Mutating an antibody against prefoldin subunit 1

A glutamate projects from a helix of Galdieria prefoldin subunit 1, and our starting antibody meets it with a heavy-chain loop, offering hydrogen bonds from both backbone and side chain. Around it lies a helical surface rich in charged residues, with an aromatic patch farther along.

The target sequence is: MEETVGQLRKEDLQRLYELQRHIYTLASQIESLEREKRIKEITLQQLQASTHHKPTVYQSVGRLFVLEDYDTLISSLNKEMEILGEQIRTKQKLKSQFEAKWESSRLTSVPKT

The starting antibody Fv is: VH: EVQLVESGGGLVKPGGSLKLSCTASGFTFSDYDMSWVRQTPEKRLEWVAFISAGGALTYYPDTVKGRFTISRDNAENTLYLQMSSLKSEDTAIYYCAREEENSFDYWGLGTTLTVSS VL: DIQMTQSPSSLSASLGGRVTITCKASQDILDIVAWYQHKPGKGPRLLIHYDFTLQPGIPSRFSGSGSGRDYSFSISNLEPEDVATYYCLQNYYGPSFGAGTKLELK

Co-folded model of the target and the binder:
Amino acid sequence: MEETVGQLRKEDLQRLYELQRHIYTLASQIESLEREKRIKEITLQQLQASTHHKPTVYQSVGRLFVLEDYDTLISSLNKEMEILGEQIRTKQKLKSQFEAKWESSRLTSVPKT
Amino acid sequence: EVQLVESGGGLVKPGGSLKLSCTASGFTFSDYDMSWVRQTPEKRLEWVAFISAGGALTYYPDTVKGRFTISRDNAENTLYLQMSSLKSEDTAIYYCAREEENSFDYWGLGTTLTVSS
Amino acid sequence: DIQMTQSPSSLSASLGGRVTITCKASQDILDIVAWYQHKPGKGPRLLIHYDFTLQPGIPSRFSGSGSGRDYSFSISNLEPEDVATYYCLQNYYGPSFGAGTKLELK
Repeated sequence: MEETVGQLRKEDLQRLYELQRHIYTLASQIESLEREKRIKEITLQQLQASTHHKPTVYQSVGRLFVLEDYDTLISSLNKEMEILGEQIRTKQKLKSQFEAKWESSRLTSVPKT
Repeated sequence: EVQLVESGGGLVKPGGSLKLSCTASGFTFSDYDMSWVRQTPEKRLEWVAFISAGGALTYYPDTVKGRFTISRDNAENTLYLQMSSLKSEDTAIYYCAREEENSFDYWGLGTTLTVSS
Repeated sequence: DIQMTQSPSSLSASLGGRVTITCKASQDILDIVAWYQHKPGKGPRLLIHYDFTLQPGIPSRFSGSGSGRDYSFSISNLEPEDVATYYCLQNYYGPSFGAGTKLELK
């Protein structure tokens, strides 16, 4: 009786532990996606800073060609950051649902202490 | 009140194409992830496409990947499903569904696609 | 893919009675299960979503329970409006539905 209260039922603790593992996995995945997005943000900033002098000024021959590649690169980076942002949001929503379930299960699995 | 109205179903020959539409009202469409779900003649429900609220993220099951394209126009509150290379097993009632909390909380009445030679 | 094995495929029960429908997942889905009612000519209606939570406006005679891979859905005090096909859904790893259970009244 007191051992059950002080130790919690082993099956209930096992399920709580498994739920925490899923929350941790999602947190790790979110951190990885956030790092990837931050790298692309920095890349975009560096491209915009280096082309603030407009590469067409430094590469007058092939200017049209470089300008088209630059615009394509900027567009691709922005699109990739948008995709990453929505992936992060989707995983954050799932993580929040697991956190709510974990909290609810913890309260019902811990006899009045 | 949330409403989802599908349209564009019909009879198509195998290998053909068709585009479905779903008009949404009664909620802020751009805030919600959306899906297409179909009911086969055998009365089975199958998810066939997902699109995130912003439209940047899409997912498909292997059975339709490469043949179906989900898209959305948030300014027009409209969801689309472009289907190509249609097969007889694509015959179904197609539902537009709103996603909330890992479930489909609102569905339309469906639109029927028949793929027959 | 996670498969949901729903049983029975059909049920016949009396008004005021109680029925139970089961779904077994091919792997643990962490109670992320939903239950739907579907009548011909209409879209499916969400009854119960994850963690066995009743949707607003759904009578309390509908209930869900389970854990791990094994889930149950029950209707008590059956009414004529309950004649429908019922489906379970898991959406933890890509959505997948059970095959459905057709409920009829005797």

Every structure here is computed, and every verdict on binding is a prediction drawn from a modeled interface, with nothing measured. Numbering runs sequentially along each chain. Antibody residues are marked heavy or light, and unmarked residues belong to the target.

That glutamate is E86, held by CDR-H2. Nearby, heavy D33 pairs with R89 and K93, while the light chain covers H22, F98 and K101. Each mutant is built from, and compared with, the best design so far, called the template.

Heavy N102S, in CDR-H3, is expected to enhance affinity. Asparagine and serine both hydrogen-bond to Q97, so the smaller residue may simply make that bond more comfortably. The backbone of heavy G55 also gains a hydrogen bond to E86. This mutant becomes the template.

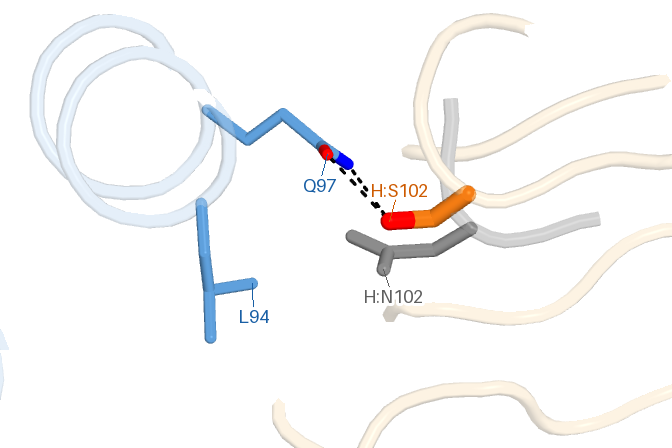
Heavy N102S beside target L94 and Q97, with the old side chain gray, the new one orange and target residues blue. Here and below, any dashes link polar atoms that lie close in one sampled model; the discussion ignores those that don't recur across predictions.

Heavy L57V, in CDR-H2, gives a far poorer predicted binder. Leucine lies against E86 and Q87, whereas the valine mutant cannot be placed reliably on the target. Valine is shorter and branches closer to the backbone, so it may fail to reach the helix.

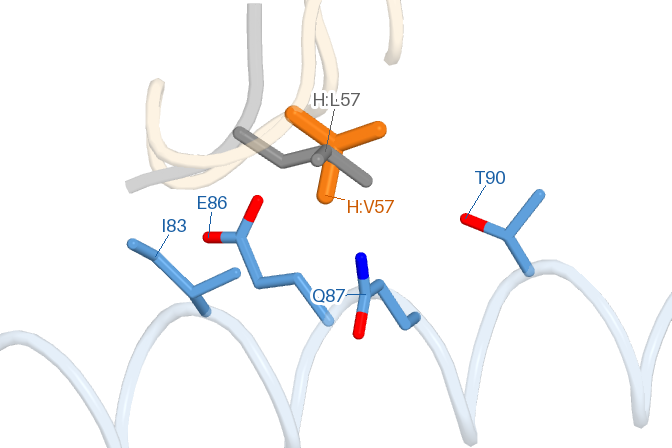
Heavy L57V with target I83, E86, Q87 and T90.

With light L30M, in CDR-L1, the antibody is expected to be a stronger binder. Methionine keeps leucine's contacts with H22 and F98 and also reaches L19. A longer, flexible side chain seems to suit this largely nonpolar patch, and the mutation is kept.

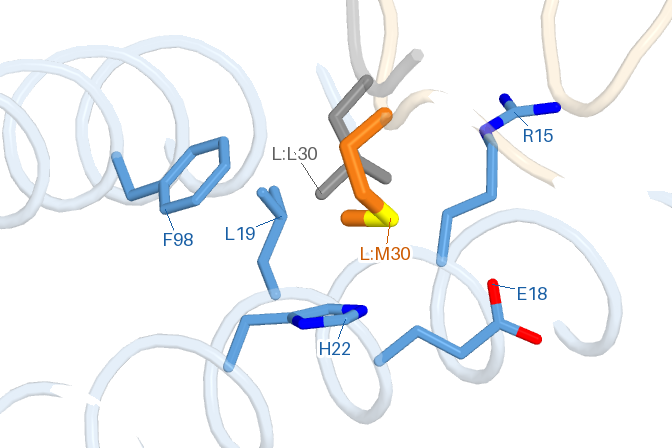
Light L30M with target R15, E18, L19, H22 and F98.

Combining heavy D33R and light D28M is expected to reduce affinity sharply. In the template, heavy D33 forms salt bridges from CDR-H1 to R89 and K93, while light D28 sits near the similarly charged E18. The mutant has no dependable bound arrangement. An arginine facing positive residues is the likely problem, though the mutations are not tested separately.

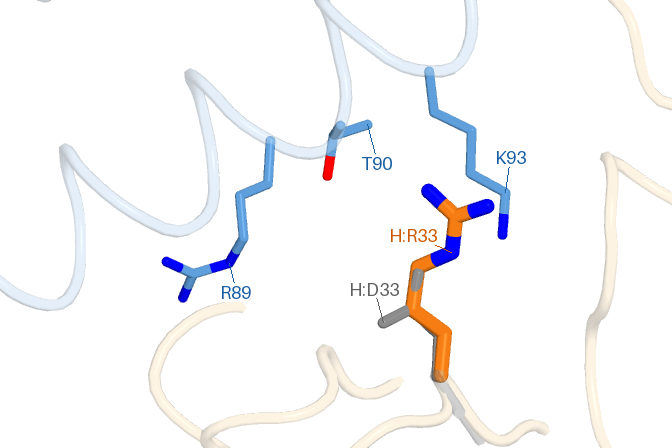
Heavy D33R with target R89, T90 and K93.

Heavy E101D, light D31E and light G94L together leave predicted affinity about the same. The longer light E31 keeps the salt bridge to K101 and adds one to R15. Heavy 101 only grazes Q97 before and after, and light 94 makes no lasting contact. The extra bridge brings no evident net gain, so the template stays.

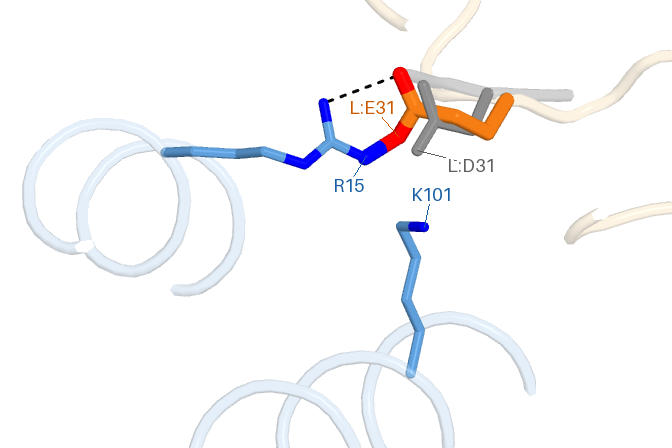
Light D31E with target R15 and K101.

Pairing light D31E with light Y93N yields a better predicted binder. Glutamate again spans R15 and K101, and light D28 no longer sits close to E18. Light 93, in CDR-L3, has no stable contact as either residue. Improved charge pairing is a plausible cause, but the previous mutant has the same bridges without the benefit, so the accompanying mutations appear to matter. Both changes enter the template.

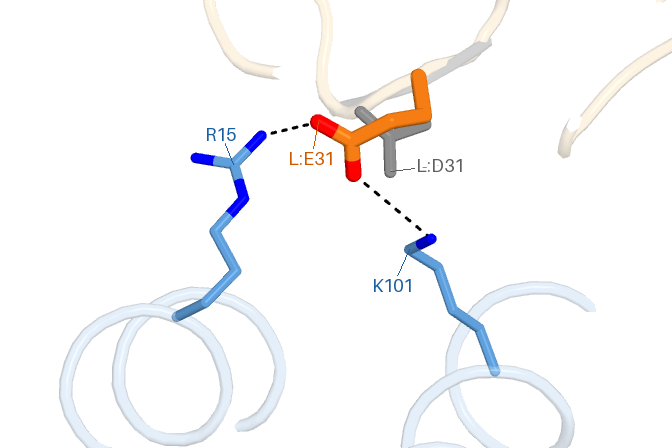
Light D31E beside target R15 and K101.

The mutant carrying heavy E101D, light M30A and light E31D is expected to be a much weaker binder. Light M30 by now touches R15, E18, L19, H22 and F98, of which alanine retains only H22 and F98. Shortening light 31 drops its bridge to R15, and light D28 is back beside E18. These losses seem to outweigh a new backbone hydrogen bond between heavy D101 and Q97.

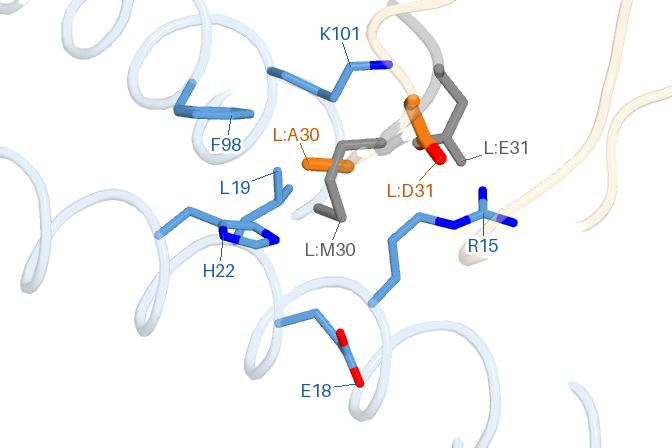
Light M30A and light E31D with target R15, E18, L19, H22, F98 and K101.

Heavy A56L, in CDR-H2, is expected to reduce affinity greatly. Alanine rests against E82 and I83. Leucine keeps both and adds contact with E86, including a backbone hydrogen bond, so the contacts do not explain the loss. The extra bulk may strain a closely fitted loop.

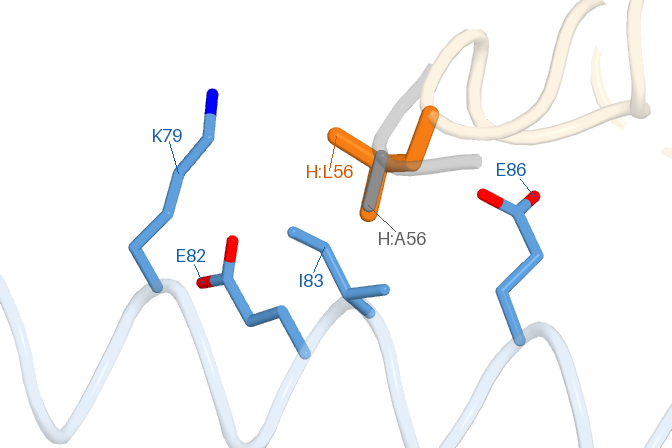
Heavy A56L with target K79, E82, I83 and E86.

Heavy S52R, heavy Y59H and light Y92H make a far poorer predicted binder. In the template, heavy S52 hydrogen-bonds to E86, heavy Y59 brushes Q87, and light Y92 hydrogen-bonds to H22 while leaning on it. No convincing complex emerges for the mutant. Arginine could be too large for the serine's place despite its attractive charge, but any of these changes could contribute.

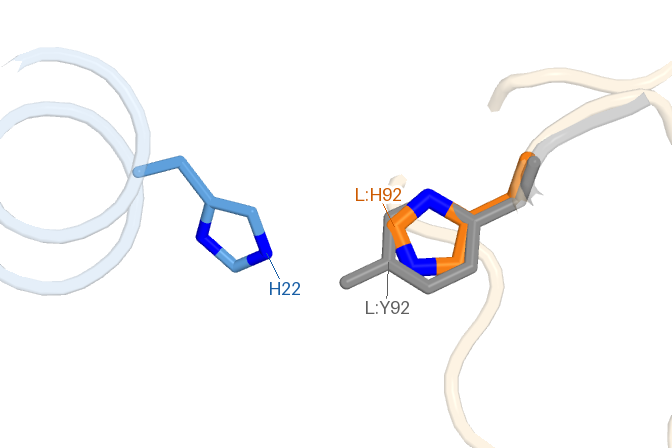
Light Y92H near target H22, with the mutant laid onto the template's pose.

Heavy D31S, in CDR-H1, makes essentially no difference to predicted binding. Neither residue holds a consistent target contact in this comparison, which fits the result. The template keeps its aspartate.

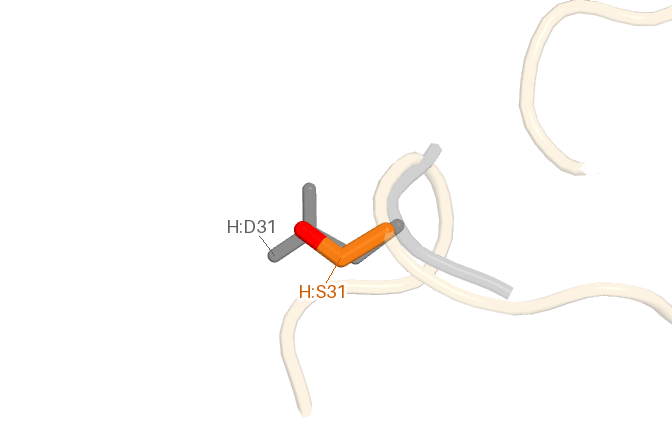
Heavy D31S, with no target residue close enough to draw.

With light M30F and light Y50M, the antibody is expected to be a much weaker binder. Phenylalanine at light 30 touches R15, H22 and F98 but loses E18 and L19, perhaps because a rigid ring cannot follow the surface as methionine does. In CDR-L2, light M50 still meets Q97, although removing the tyrosine ring may carry its own cost.

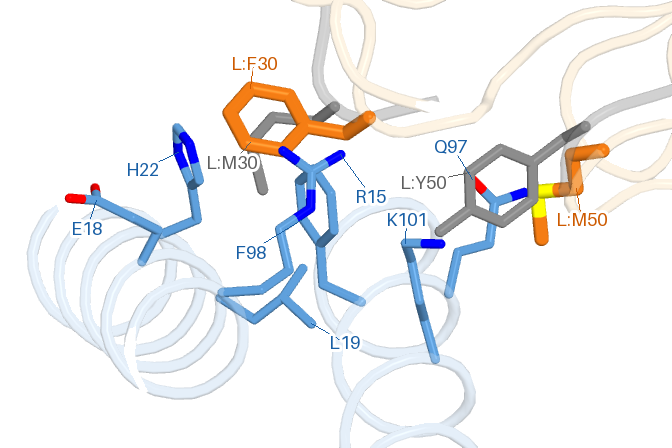
Light M30F and light Y50M with target R15, E18, L19, H22, Q97, F98 and K101.

Heavy T58Q, heavy S103A and light V33I are together expected to enhance affinity. None of these positions steadily touches the target, before or after, but heavy E101 gains a backbone hydrogen bond to Q97. Each mutation adjoins a contact residue, in CDR-H2, CDR-H3 and CDR-L1 respectively, so they may act by adjusting loop shape. They are carried forward as a group.

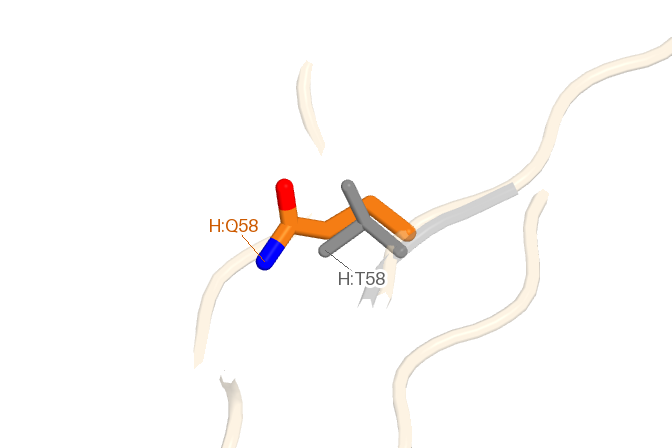
Heavy T58Q, with no target residue close enough to draw.

Heavy L57S produces a much poorer predicted binder. Leucine now covers I83 as well as E86 and Q87, and with serine the antibody finds no reliable placement. Taken with the valine result, this suggests that the position needs nonpolar bulk with leucine's reach.

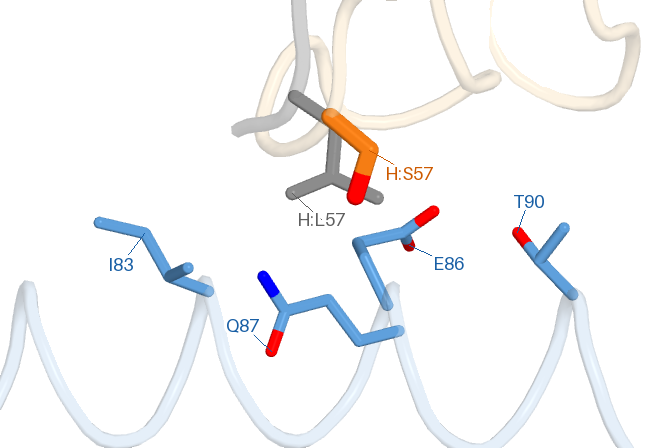
Heavy L57S with target I83, E86, Q87 and T90.

After heavy G54H, expected affinity is roughly unchanged. Histidine preserves the backbone hydrogen bond to E86 and also rests against that residue, while heavy A53 gains its own backbone bond to it. There appears to be room for a side chain here, but the added contacts bring no clear benefit, and glycine stays.

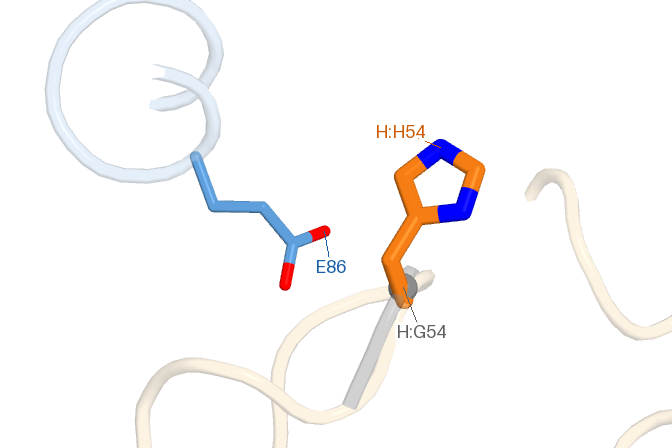
Heavy G54H with target E86.

Heavy Y32R, in CDR-H1, is expected to reduce affinity. Tyrosine only skims R89, and arginine makes no persistent contact. Elsewhere, the template's backbone hydrogen bonds from heavy D31 to R89 and heavy E101 to Q97 disappear, and light D28 again approaches E18. The tyrosine may support its loop, or a positive charge near R89 may shift the fit.

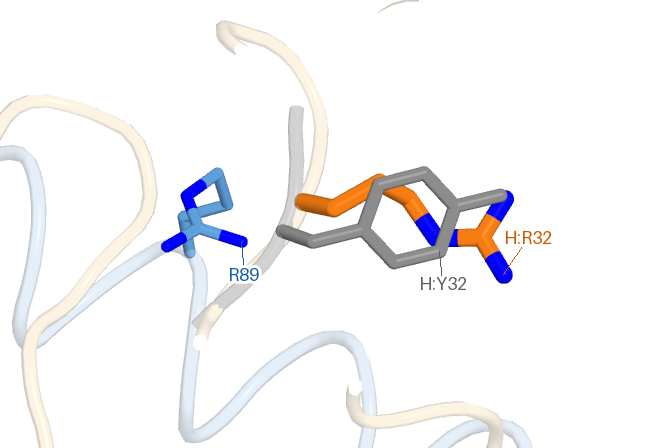
Heavy Y32R with target R89.

Heavy S52H with heavy L57V gives a far poorer predicted binder. The mutations replace the serine that bonds to E86 and the leucine that covers I83, E86 and Q87, and the resulting complex is too uncertain to read. Valine alone is already very costly in an earlier template, so histidine's share is unknown.

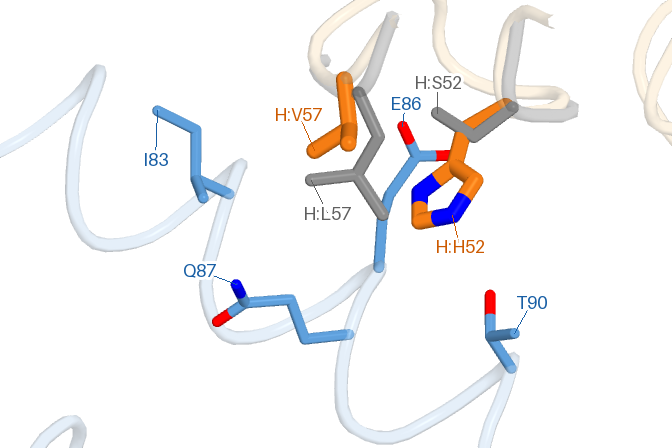
Heavy L57V and heavy S52H with target I83, E86, Q87 and T90, with the mutant laid onto the template's pose.

The light D28R mutant is expected to be a weaker binder. In the current template, this CDR-L1 aspartate forms a salt bridge with R15. Arginine trades it for a bridge and close contact with E18, while heavy E101 loses its bond to Q97 and light Y50 loses touch with K101. With opposite target charges side by side, attracting E18 may mean repelling R15.

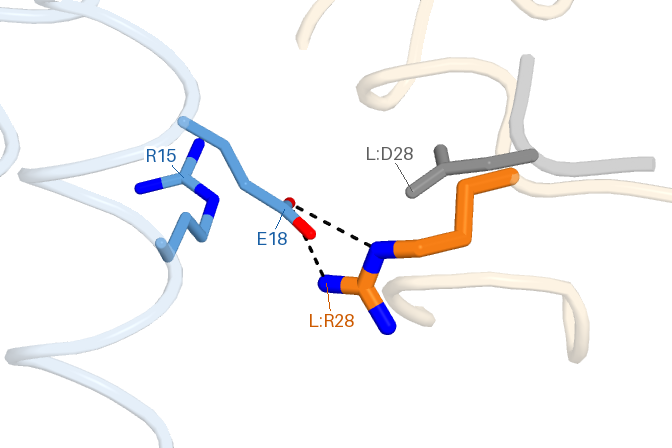
Light D28R with target R15 and E18.

Heavy E101D plus light M30Y is expected to reduce affinity substantially. Tyrosine stays against H22 and F98, adding a hydrogen bond to H22 and a backbone bond to K101, but gives up E18 and L19. Heavy D101 loses the backbone bond to Q97. Although light Y92 gains contact with F98, light Y50 and light D51 no longer press against K101, heavy D31 loses its bond to R89, and light D28 nears E18. The ring may displace the wider interface, though its effect is not isolated.

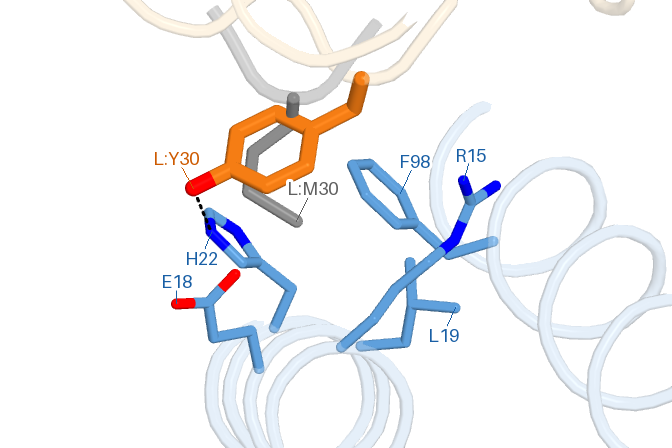
Light M30Y with target R15, E18, L19, H22 and F98.

The best design overall carries heavy T58Q, N102S and S103A with light L30M, D31E, V33I and Y93N. It is a far better predicted binder than the start, and its interface is modeled with confidence.

Its sequence is: VH: EVQLVESGGGLVKPGGSLKLSCTASGFTFSDYDMSWVRQTPEKRLEWVAFISAGGALQYYPDTVKGRFTISRDNAENTLYLQMSSLKSEDTAIYYCAREEESAFDYWGLGTTLTVSS VL: DIQMTQSPSSLSASLGGRVTITCKASQDIMEIIAWYQHKPGKGPRLLIHYDFTLQPGIPSRFSGSGSGRDYSFSISNLEPEDVATYYCLQNYNGPSFGAGTKLELK

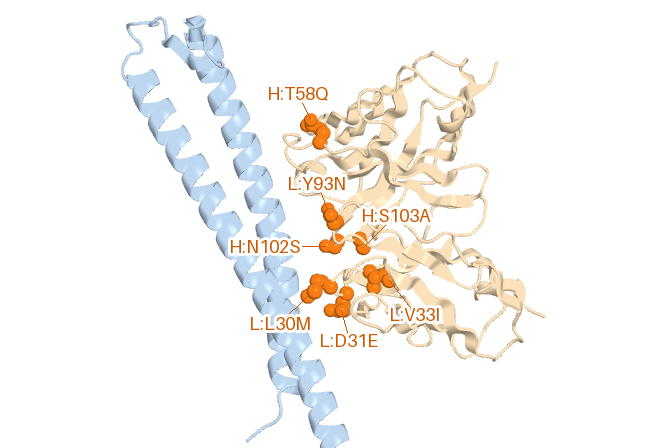
The final complex, with the target pale blue, the antibody pale orange and side chains that differ from the start as orange spheres.

On the heavy chain, the predictions favor a close-fitting loop around E86, with backbone hydrogen bonds, serine at heavy 52, a small alanine at heavy 56 and leucine at heavy 57. They also favor keeping an acid at heavy 33 opposite R89 and K93, and a small hydrogen-bonding residue at heavy 102 for Q97.

On the light chain, they favor a flexible methionine at light 30 that reaches L19 as well as H22 and F98. Acids at light 28 and 31 face R15, and light D51 pairs with K101, which light E31 no longer bridges in the final model. Light I32, Y50 and Y92 complete the cover over the aromatic patch.

The predictions argue against shortening heavy 57, enlarging heavy 56, or placing arginine at heavy 32 or light 28. Evidence from combined mutations also disfavors arginine at heavy 33, bulky residues at heavy 52, and alanine or an aromatic ring at light 30.